Mutating an antibody Fv against an LprI-like domain

A protein surface that mixes opposite charges with nonpolar side chains poses an awkward problem: a binder must cover the hydrophobic groups without stripping water from charges that it leaves unpaired. The site studied here, on a lysozyme inhibitor LprI-like N-terminal domain-containing protein, was of this kind, with lysines and aspartates lying among aliphatic residues on helices and adjoining loops. All structures and binding outcomes below were computed, and none was measured.

The target sequence was: MKSLFLFLLLTTGSLVAFSQTQSAMNKQAGQDYKDADKKLNDIYQLILKDYAANKAFISNLKDAQRIWIQFRDAQVKAMYPAAAKNYGSVFPMCRANYLTELTHQRTEALRVWLNGLPQGDVCTGSIGDKTGN

The starting Fv was: VH: DVQLQESGPSLVKPSQTLSLTCSVTGDSITSDSWSWIRKFPGNRLEYMGYVDYDGDTFYNPSLKSRISITRDTSKNQYYLDLNSVTTEDTATYYCANRNLRYWGQGTLVTVSA VL: DIVLTQSPATLSVTPGNSVSLSCRASQSVGIDLHWYQQKSHESPRLLIKAADILMSGIPSRFSGSGSGTDFTLSINSVETEDFGMYFCQQGRSDHYTFGGGTKLEIK

Predicted starting complex, target first:
Amino acid sequence: MKSLFLFLLLTTGSLVAFSQTQSAMNKQAGQDYKDADKKLNDIYQLILKDYAANKAFISNLKDAQRIWIQFRDAQVKAMYPAAAKNYGSVFPMCRANYLTELTHQRTEALRVWLNGLPQGDVCTGSIGDKTGN
Amino acid sequence: DVQLQESGPSLVKPSQTLSLTCSVTGDSITSDSWSWIRKFPGNRLEYMGYVDYDGDTFYNPSLKSRISITRDTSKNQYYLDLNSVTTEDTATYYCANRNLRYWGQGTLVTVSA
Amino acid sequence: DIVLTQSPATLSVTPGNSVSLSCRASQSVGIDLHWYQQKSHESPRLLIKAADILMSGIPSRFSGSGSGTDFTLSINSVETEDFGMYFCQQGRSDHYTFGGGTKLEIK
Repeated sequence: MKSLFLFLLLTTGSLVAFSQTQSAMNKQAGQDYKDADKKLNDIYQLILKDYAANKAFISNLKDAQRIWIQFRDAQVKAMYPAAAKNYGSVFPMCRANYLTELTHQRTEALRVWLNGLPQGDVCTGSIGDKTGN
Repeated sequence: DVQLQESGPSLVKPSQTLSLTCSVTGDSITSDSWSWIRKFPGNRLEYMGYVDYDGDTFYNPSLKSRISITRDTSKNQYYLDLNSVTTEDTATYYCANRNLRYWGQGTLVTVSA
Repeated sequence: DIVLTQSPATLSVTPGNSVSLSCRASQSVGIDLHWYQQKSHESPRLLIKAADILMSGIPSRFSGSGSGTDFTLSINSVETEDFGMYFCQQGRSDHYTFGGGTKLEIK
């Protein structure tokens, strides 16, 4: 990116080069979100597989994930309530970056069912309880 | 706090059945699914299969005609039976839970005439 | 069967240096790829779950990366207690398979 900005200064300010830079950043941000979403779904599916015998946990986790998706979409609408055209050419990048941030936070909240809690933590709940028995 | 311990013979003759027991302490075996894994001379690991909390099983296709994994919830134990063994079944046998986080210490079983 | 190929087979390192161990799957396993350490006369120990999730109690000098078919275990500043065998394992199907292992030894 720094080299591209330097070349823009040397090439007398081509609008096509600058537009290509923002278009490339929008596409990269969109791909980053798709990767974050895929990671979250992969983590979620591994938890479902690992805890399949704990039916109460699985039912509640599925409900929580459905509600989280609704929360994620509502949170994005609260951040960007106006029509997309009102936010300029950076908007696709900004929206995708916000989705990525929310998705990473959810992934971190779910990781404990895969890696456990520190030794001595007494607030374990369903973490490690594969069957609910 | 879950602990697993393998037990059984260390020497088995060819064509016989290898039978091992895994004793589980620190939790009920109904709380997870349970696996057998073996390590051959030369450090090759092979997943053999599991029995789940419902008693359903998965067996490695290469062993399917010879393997049985069963459990006894009243004793908190599960078992490996491997029929018609040959010297190629010589290995260290491990019990573990299904996600392979908790392992027994392993038991060497030698198949020899 | 999903074949996992680990490289190198043996890795000689001076303590304090950093290393990377490779595991390649014959088909995509997503992130369902796990790393184990096994020292002489010990049982395997799960280090990394789901490609990059460090297990509780494992030193932070261990890290994992990758998805699909190409995976890496990295050890930053190897310590003498780290020498031993390292195995990758895929759980994409019920037929779990392991890599052939990488022996980490003192140079």

Residues were numbered sequentially along each chain, without an antibody numbering scheme. The starting design could not be placed reliably on the target, and it served as the best design so far until a mutant surpassed it.

The first mutant combined VH Ser33Tyr in CDR-H1 with VH Arg98Gly and Arg101Asp in CDR-H3, and the predicted effect was negative. It added an aromatic ring and made CDR-H3 considerably more acidic, but neither it nor its parent had a dependable pose from which to explain the result.

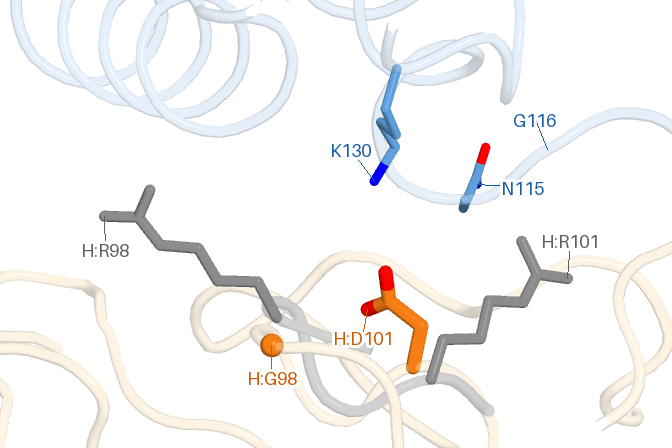
VH Arg101Asp and Arg98Gly are shown with target Asn115, Gly116 and Lys130, with old side chains in gray, new ones in orange and target residues in blue. These views use one predicted model apiece and draw its polar contacts as dashes; a bond that most other predictions lack is treated as absent in the text.

VL Ile31Glu, made alone, was disfavored by the calculation. A carboxylate replaced a branched hydrocarbon in CDR-L1, perhaps removing useful nonpolar surface, although the binding geometry remained too uncertain to tell.

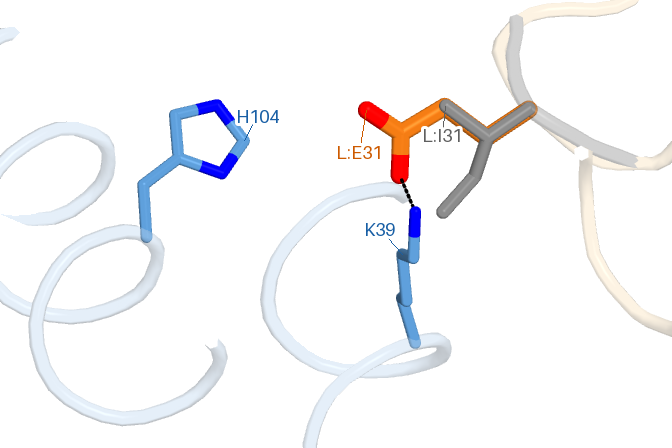
VL Ile31Glu is shown with target Lys39 and His104, with the old binder laid onto the new pose.

For VH Tyr53Phe and Arg101Gln together with VL Lys49Ser and Ser56Ala, the predicted effect was negative. The mutant shed positive charges from CDR-H3 and the VL framework, and hydroxyls from CDR-H2 and CDR-L2. No trustworthy contacts emerged to distinguish these losses.

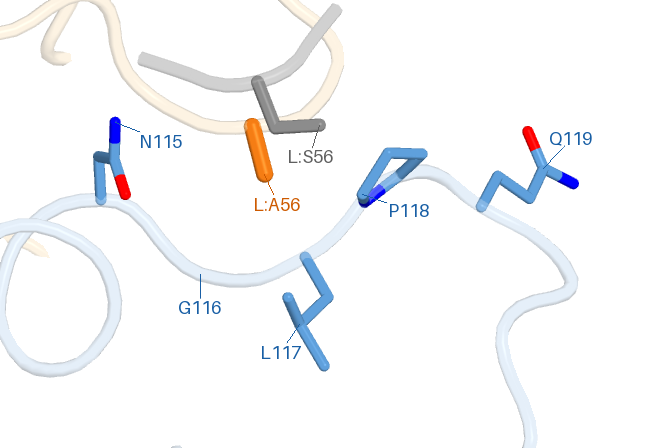
VL Ser56Ala appears beside the target stretch from Asn115 to Gln119.

VH Ser31Glu was next combined with VL Ala50Val, Leu54Ser and Gly91Trp, a set that the calculation disfavored. The largest change put an indole in place of a flexible CDR-L3 glycine, but with the complex still poorly defined, the cause was unclear.

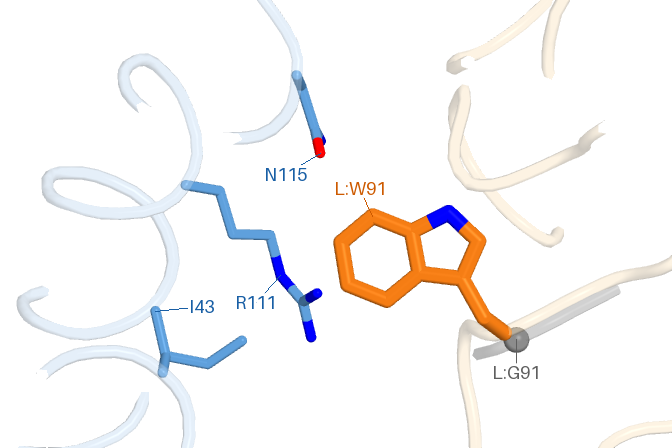
VL Gly91Trp is shown with target Ile43, Arg111 and Asn115, with the old binder superposed on the new pose.

A mutant carrying VL Ile31Glu, Asp32Tyr, Lys49Met and Ile53Glu was also disfavored. Its more acidic VL surface found no settled position on the target, leaving no contacts to interpret. The starting sequence remained the best design so far.

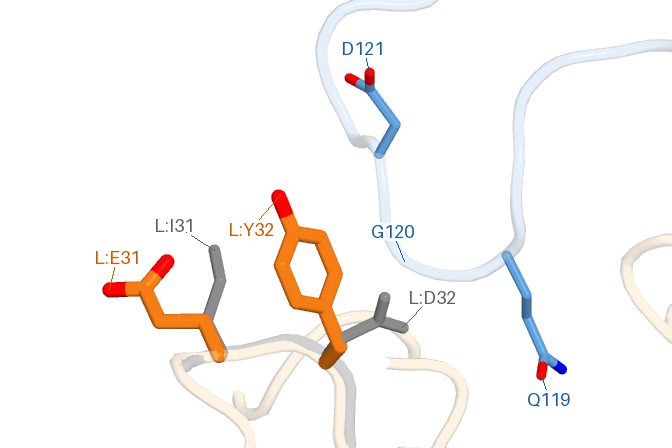
VL Asp32Tyr and Ile31Glu are shown with target Gln119, Gly120 and Asp121, with the old binder laid onto the new pose.

VL Ser56Tyr in CDR-L2 had a positive predicted effect and was carried forward. Where serine had given no reliable pose, the Fv now adopted a defined one. VL Tyr56 formed a main-chain hydrogen bond with the backbone of target Asn115 and rested against target Leu117 and Pro118. Because serine offers the same backbone groups, the gain probably came from the ring, whose broad face suits a nonpolar leucine and proline patch.

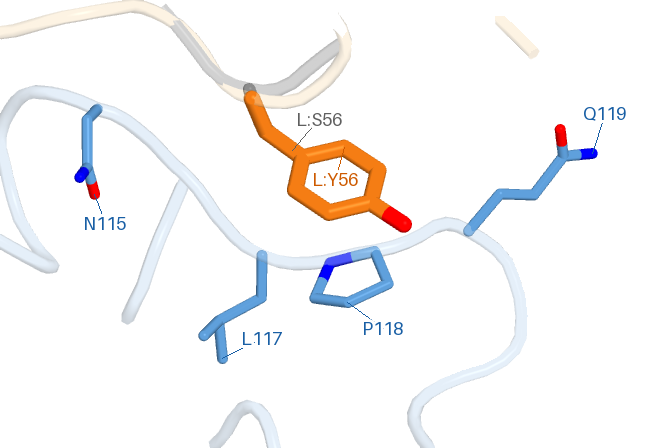
VL Ser56Tyr is drawn with target Asn115, Leu117, Pro118 and Gln119.

On this background, VL Ile53Val left the prediction essentially unchanged and was not retained. The CDR-L2 isoleucine had contacted target Ile43, Arg111, Leu114 and Asn115; valine, one carbon smaller, kept all but Ile43. A backbone hydrogen bond from VH Thr30 to target Asn133 also disappeared, suggesting that neither lost interaction mattered much.

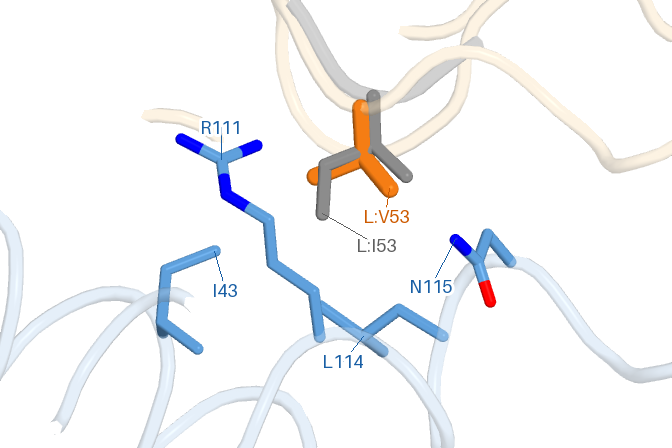
VL Ile53Val is drawn with target Ile43, Arg111, Leu114 and Asn115.

The combination of VH Ser31Glu, VH Asp32Trp and VL Ile53Gln was strongly disfavored, and the defined pose was lost. The original VH residues had only grazed target Lys130 and Thr131, whereas VL Ile53 had been packed against the helices. A polar amide may have suited that position poorly, although the larger CDR-H1 side chains could also have been responsible.

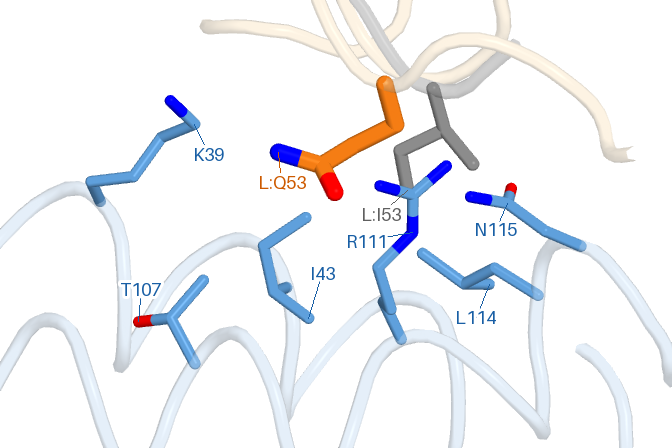
VL Ile53Gln appears among target Lys39, Ile43, Thr107, Arg111, Leu114 and Asn115.

With VH Ser31Asp, VL Ile53Tyr and VL Leu54Ile, the predicted effect was large and negative. VL Leu54 had made only marginal contact with target Asn115, so crowding by tyrosine at the more engaged VL position 53 was a plausible cause. The mutant had no credible pose in which to check this, and the mutations were not separated.

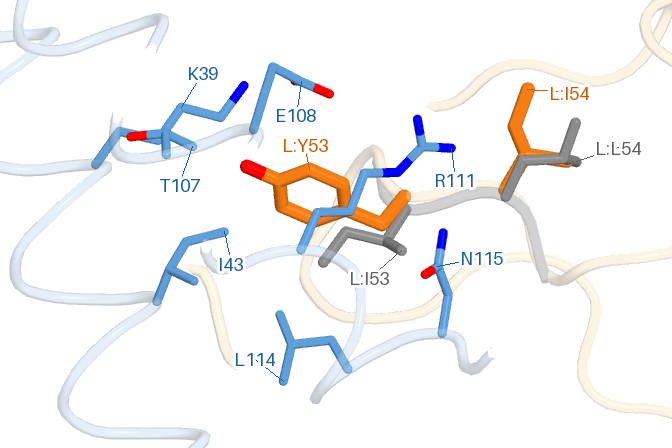
VL Ile53Tyr and Leu54Ile are shown with target residues including Ile43, Arg111, Leu114 and Asn115.

The single mutation VL Asp32Trp was heavily disfavored by the calculation. The CDR-L1 aspartate had formed a salt bridge with target Lys49, and with tryptophan the Fv no longer docked convincingly. Here the effect belonged to one position, and it presumably reflected the lost charge pair, the bulk of the indole, or both.

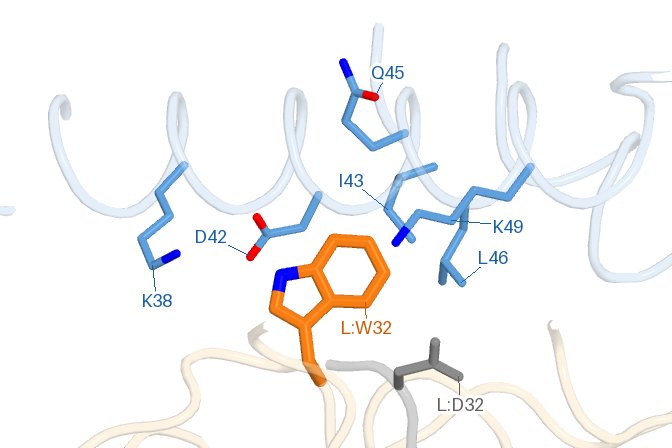
VL Asp32Trp is shown with target Lys38, Asp42, Ile43, Gln45, Leu46 and Lys49.

VH Ser31Asp with VL Ile31Pro, Lys49Tyr and Ile53Met had a strongly negative predicted effect. In the best design so far, VL Ile31 lay against target Asp42 and Ile43, while the framework residue VL Lys49 paired with target Asp50 and contacted target Leu114. The mutant removed that charge, constrained CDR-L1 with proline and lost the branched shape of VL Ile53. Any of these might have explained why its placement became uncertain.

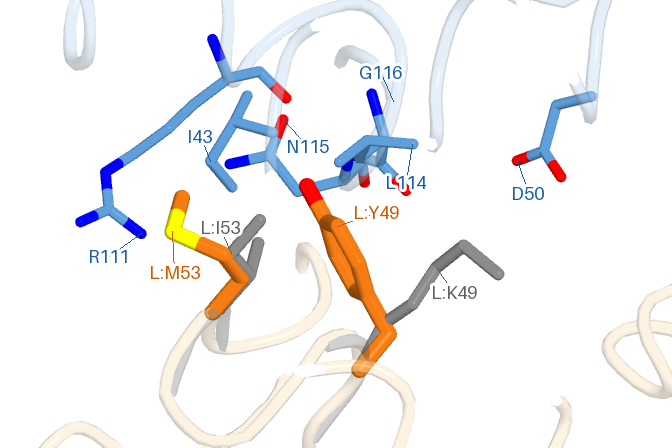
VL Ile53Met and Lys49Tyr are shown with target Ile43, Asp50, Arg111, Leu114, Asn115 and Gly116, with the mutant laid onto the earlier design's pose.

When VH Tyr53Phe and Thr57Ile were joined by VL Tyr56Ser and Ser93Thr, the calculation sharply disfavored the result. VH Tyr53 had contacted target Ala53 and Thr131, while VH Thr57 and VL Ser93 had no persistent partners. Reversion at VL position 56 removed the ring from target Leu117 and Pro118 and was the likeliest reason that the pose vanished, since that tyrosine alone had established it.

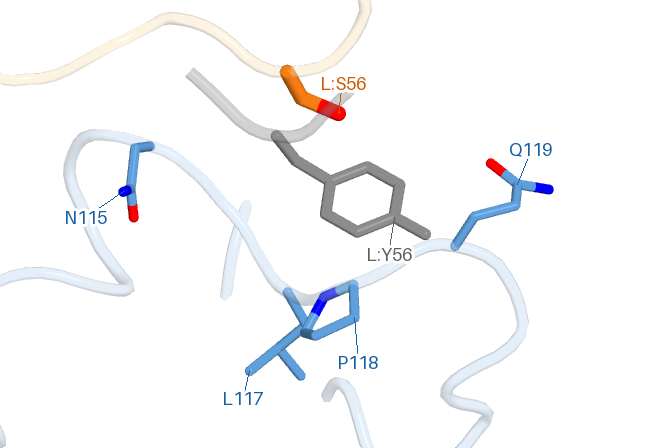
VL Tyr56Ser is drawn with target Asn115, Leu117, Pro118 and Gln119.

VH Ser31Gly, Tyr53Phe and Asp54Glu, together with VL Gly30Asp, were favored by the calculation, and all four entered the best design so far. VL Gly30 had lacked a consistent partner, but aspartate formed a salt bridge with target Lys38, despite lying near the like charge of target Asp42. The ring at VH position 53 kept target Ala53 and exchanged Thr131 for Ala52, a nonpolar setting suited to phenylalanine. VH Gly31 brushed target Ala53 as well as Lys130 and Thr131, and VH position 54 remained unengaged. Elsewhere, VL Ile31 gained contact with target Lys39, VL Ile53 lost target Ile43, and VH Thr30 lost its hydrogen bond to target Asn133. The new salt bridge may have contributed to the gain, but no mutant isolated it.

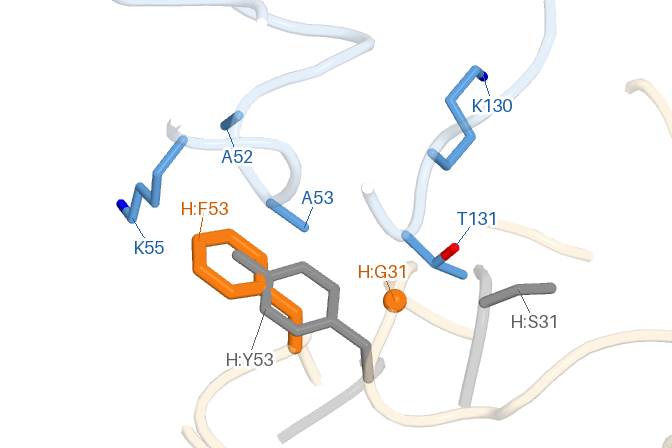
VH Tyr53Phe and Ser31Gly appear with target Ala52, Ala53, Lys55, Lys130 and Thr131.

For VH Arg98Gly with VL Arg92Lys and Tyr96Lys, the predicted effect was positive, and the set was kept. VH Arg98 had lightly touched target Lys49, whereas glycine made no lasting contact; neither CDR-L3 position engaged the target steadily before or after. VL Asp30 now also packed against target Asp42. Removing arginine may have eased repulsion from target Lys49, but the contacts did not clearly explain the gain, and the same mutation had been part of the disfavored first mutant.

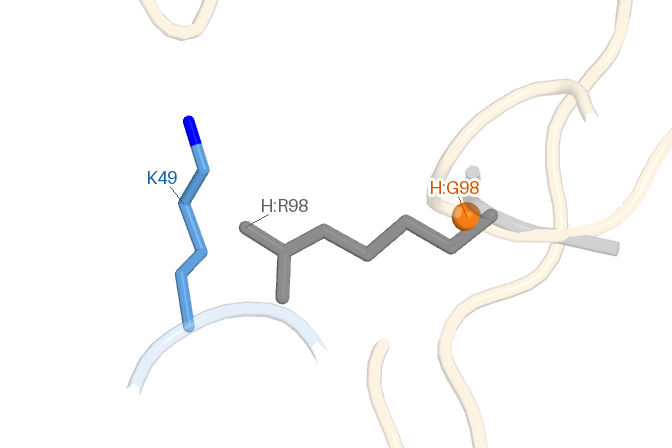
VH Arg98Gly is shown with target Lys49.

This mutant was the best design overall. The calculation favored it greatly over the start, although its predicted interface was only moderately confident.

Its sequence was: VH: DVQLQESGPSLVKPSQTLSLTCSVTGDSITGDSWSWIRKFPGNRLEYMGYVDFEGDTFYNPSLKSRISITRDTSKNQYYLDLNSVTTEDTATYYCANGNLRYWGQGTLVTVSA VL: DIVLTQSPATLSVTPGNSVSLSCRASQSVDIDLHWYQQKSHESPRLLIKAADILMYGIPSRFSGSGSGTDFTLSINSVETEDFGMYFCQQGKSDHKTFGGGTKLEIK

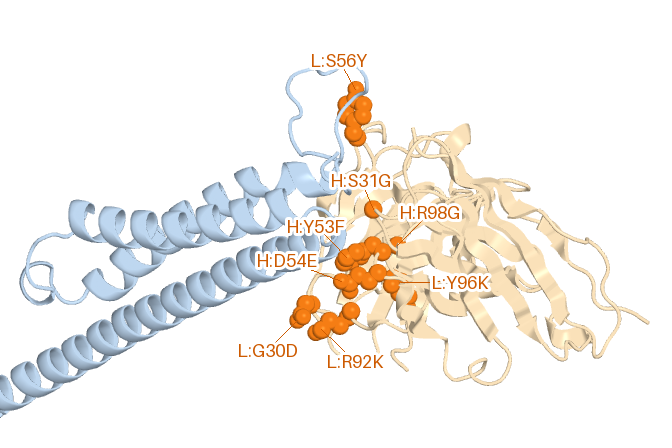
The whole final complex is shown with the target in pale blue, the binder in pale orange and side chains that differ from the start as orange spheres.

Taken together, the predictions favored an interface carried mainly by VL, combining nonpolar packing with complementary charges. The clearest preferences, each isolated by a single mutation, were tyrosine over serine at VL position 56, against target Leu117 and Pro118, and aspartate over tryptophan at VL position 32, opposite target Lys49. In the final model, VL Asp30 also paired with target Lys38, VL Asp52 with target Lys39 and Arg111, and VL Lys49 with target Asp50. Branched aliphatic residues covered the helices: VL Ile31 met target Lys39, Asp42, Ile43 and Leu46, and VL Ile53, where valine was tolerated, met target Arg111, Leu114 and Asn115. Further support came from VH Phe53 on target Ala52 and Ala53, VL Met55 on target Asn115, and hydrogen bonds from VH Asn99 to target Asp50 and from the VL Gly91 backbone to target Lys49.

The predictions argued against removing the VL Tyr56 ring, putting a bulky neutral residue in place of VL Asp32, or introducing glutamate at VL position 31. Replacing VL Lys49, placing glutamine, tyrosine or methionine at VL position 53, and making VH position 31 acidic also appeared best avoided, although these were tested only alongside other mutations.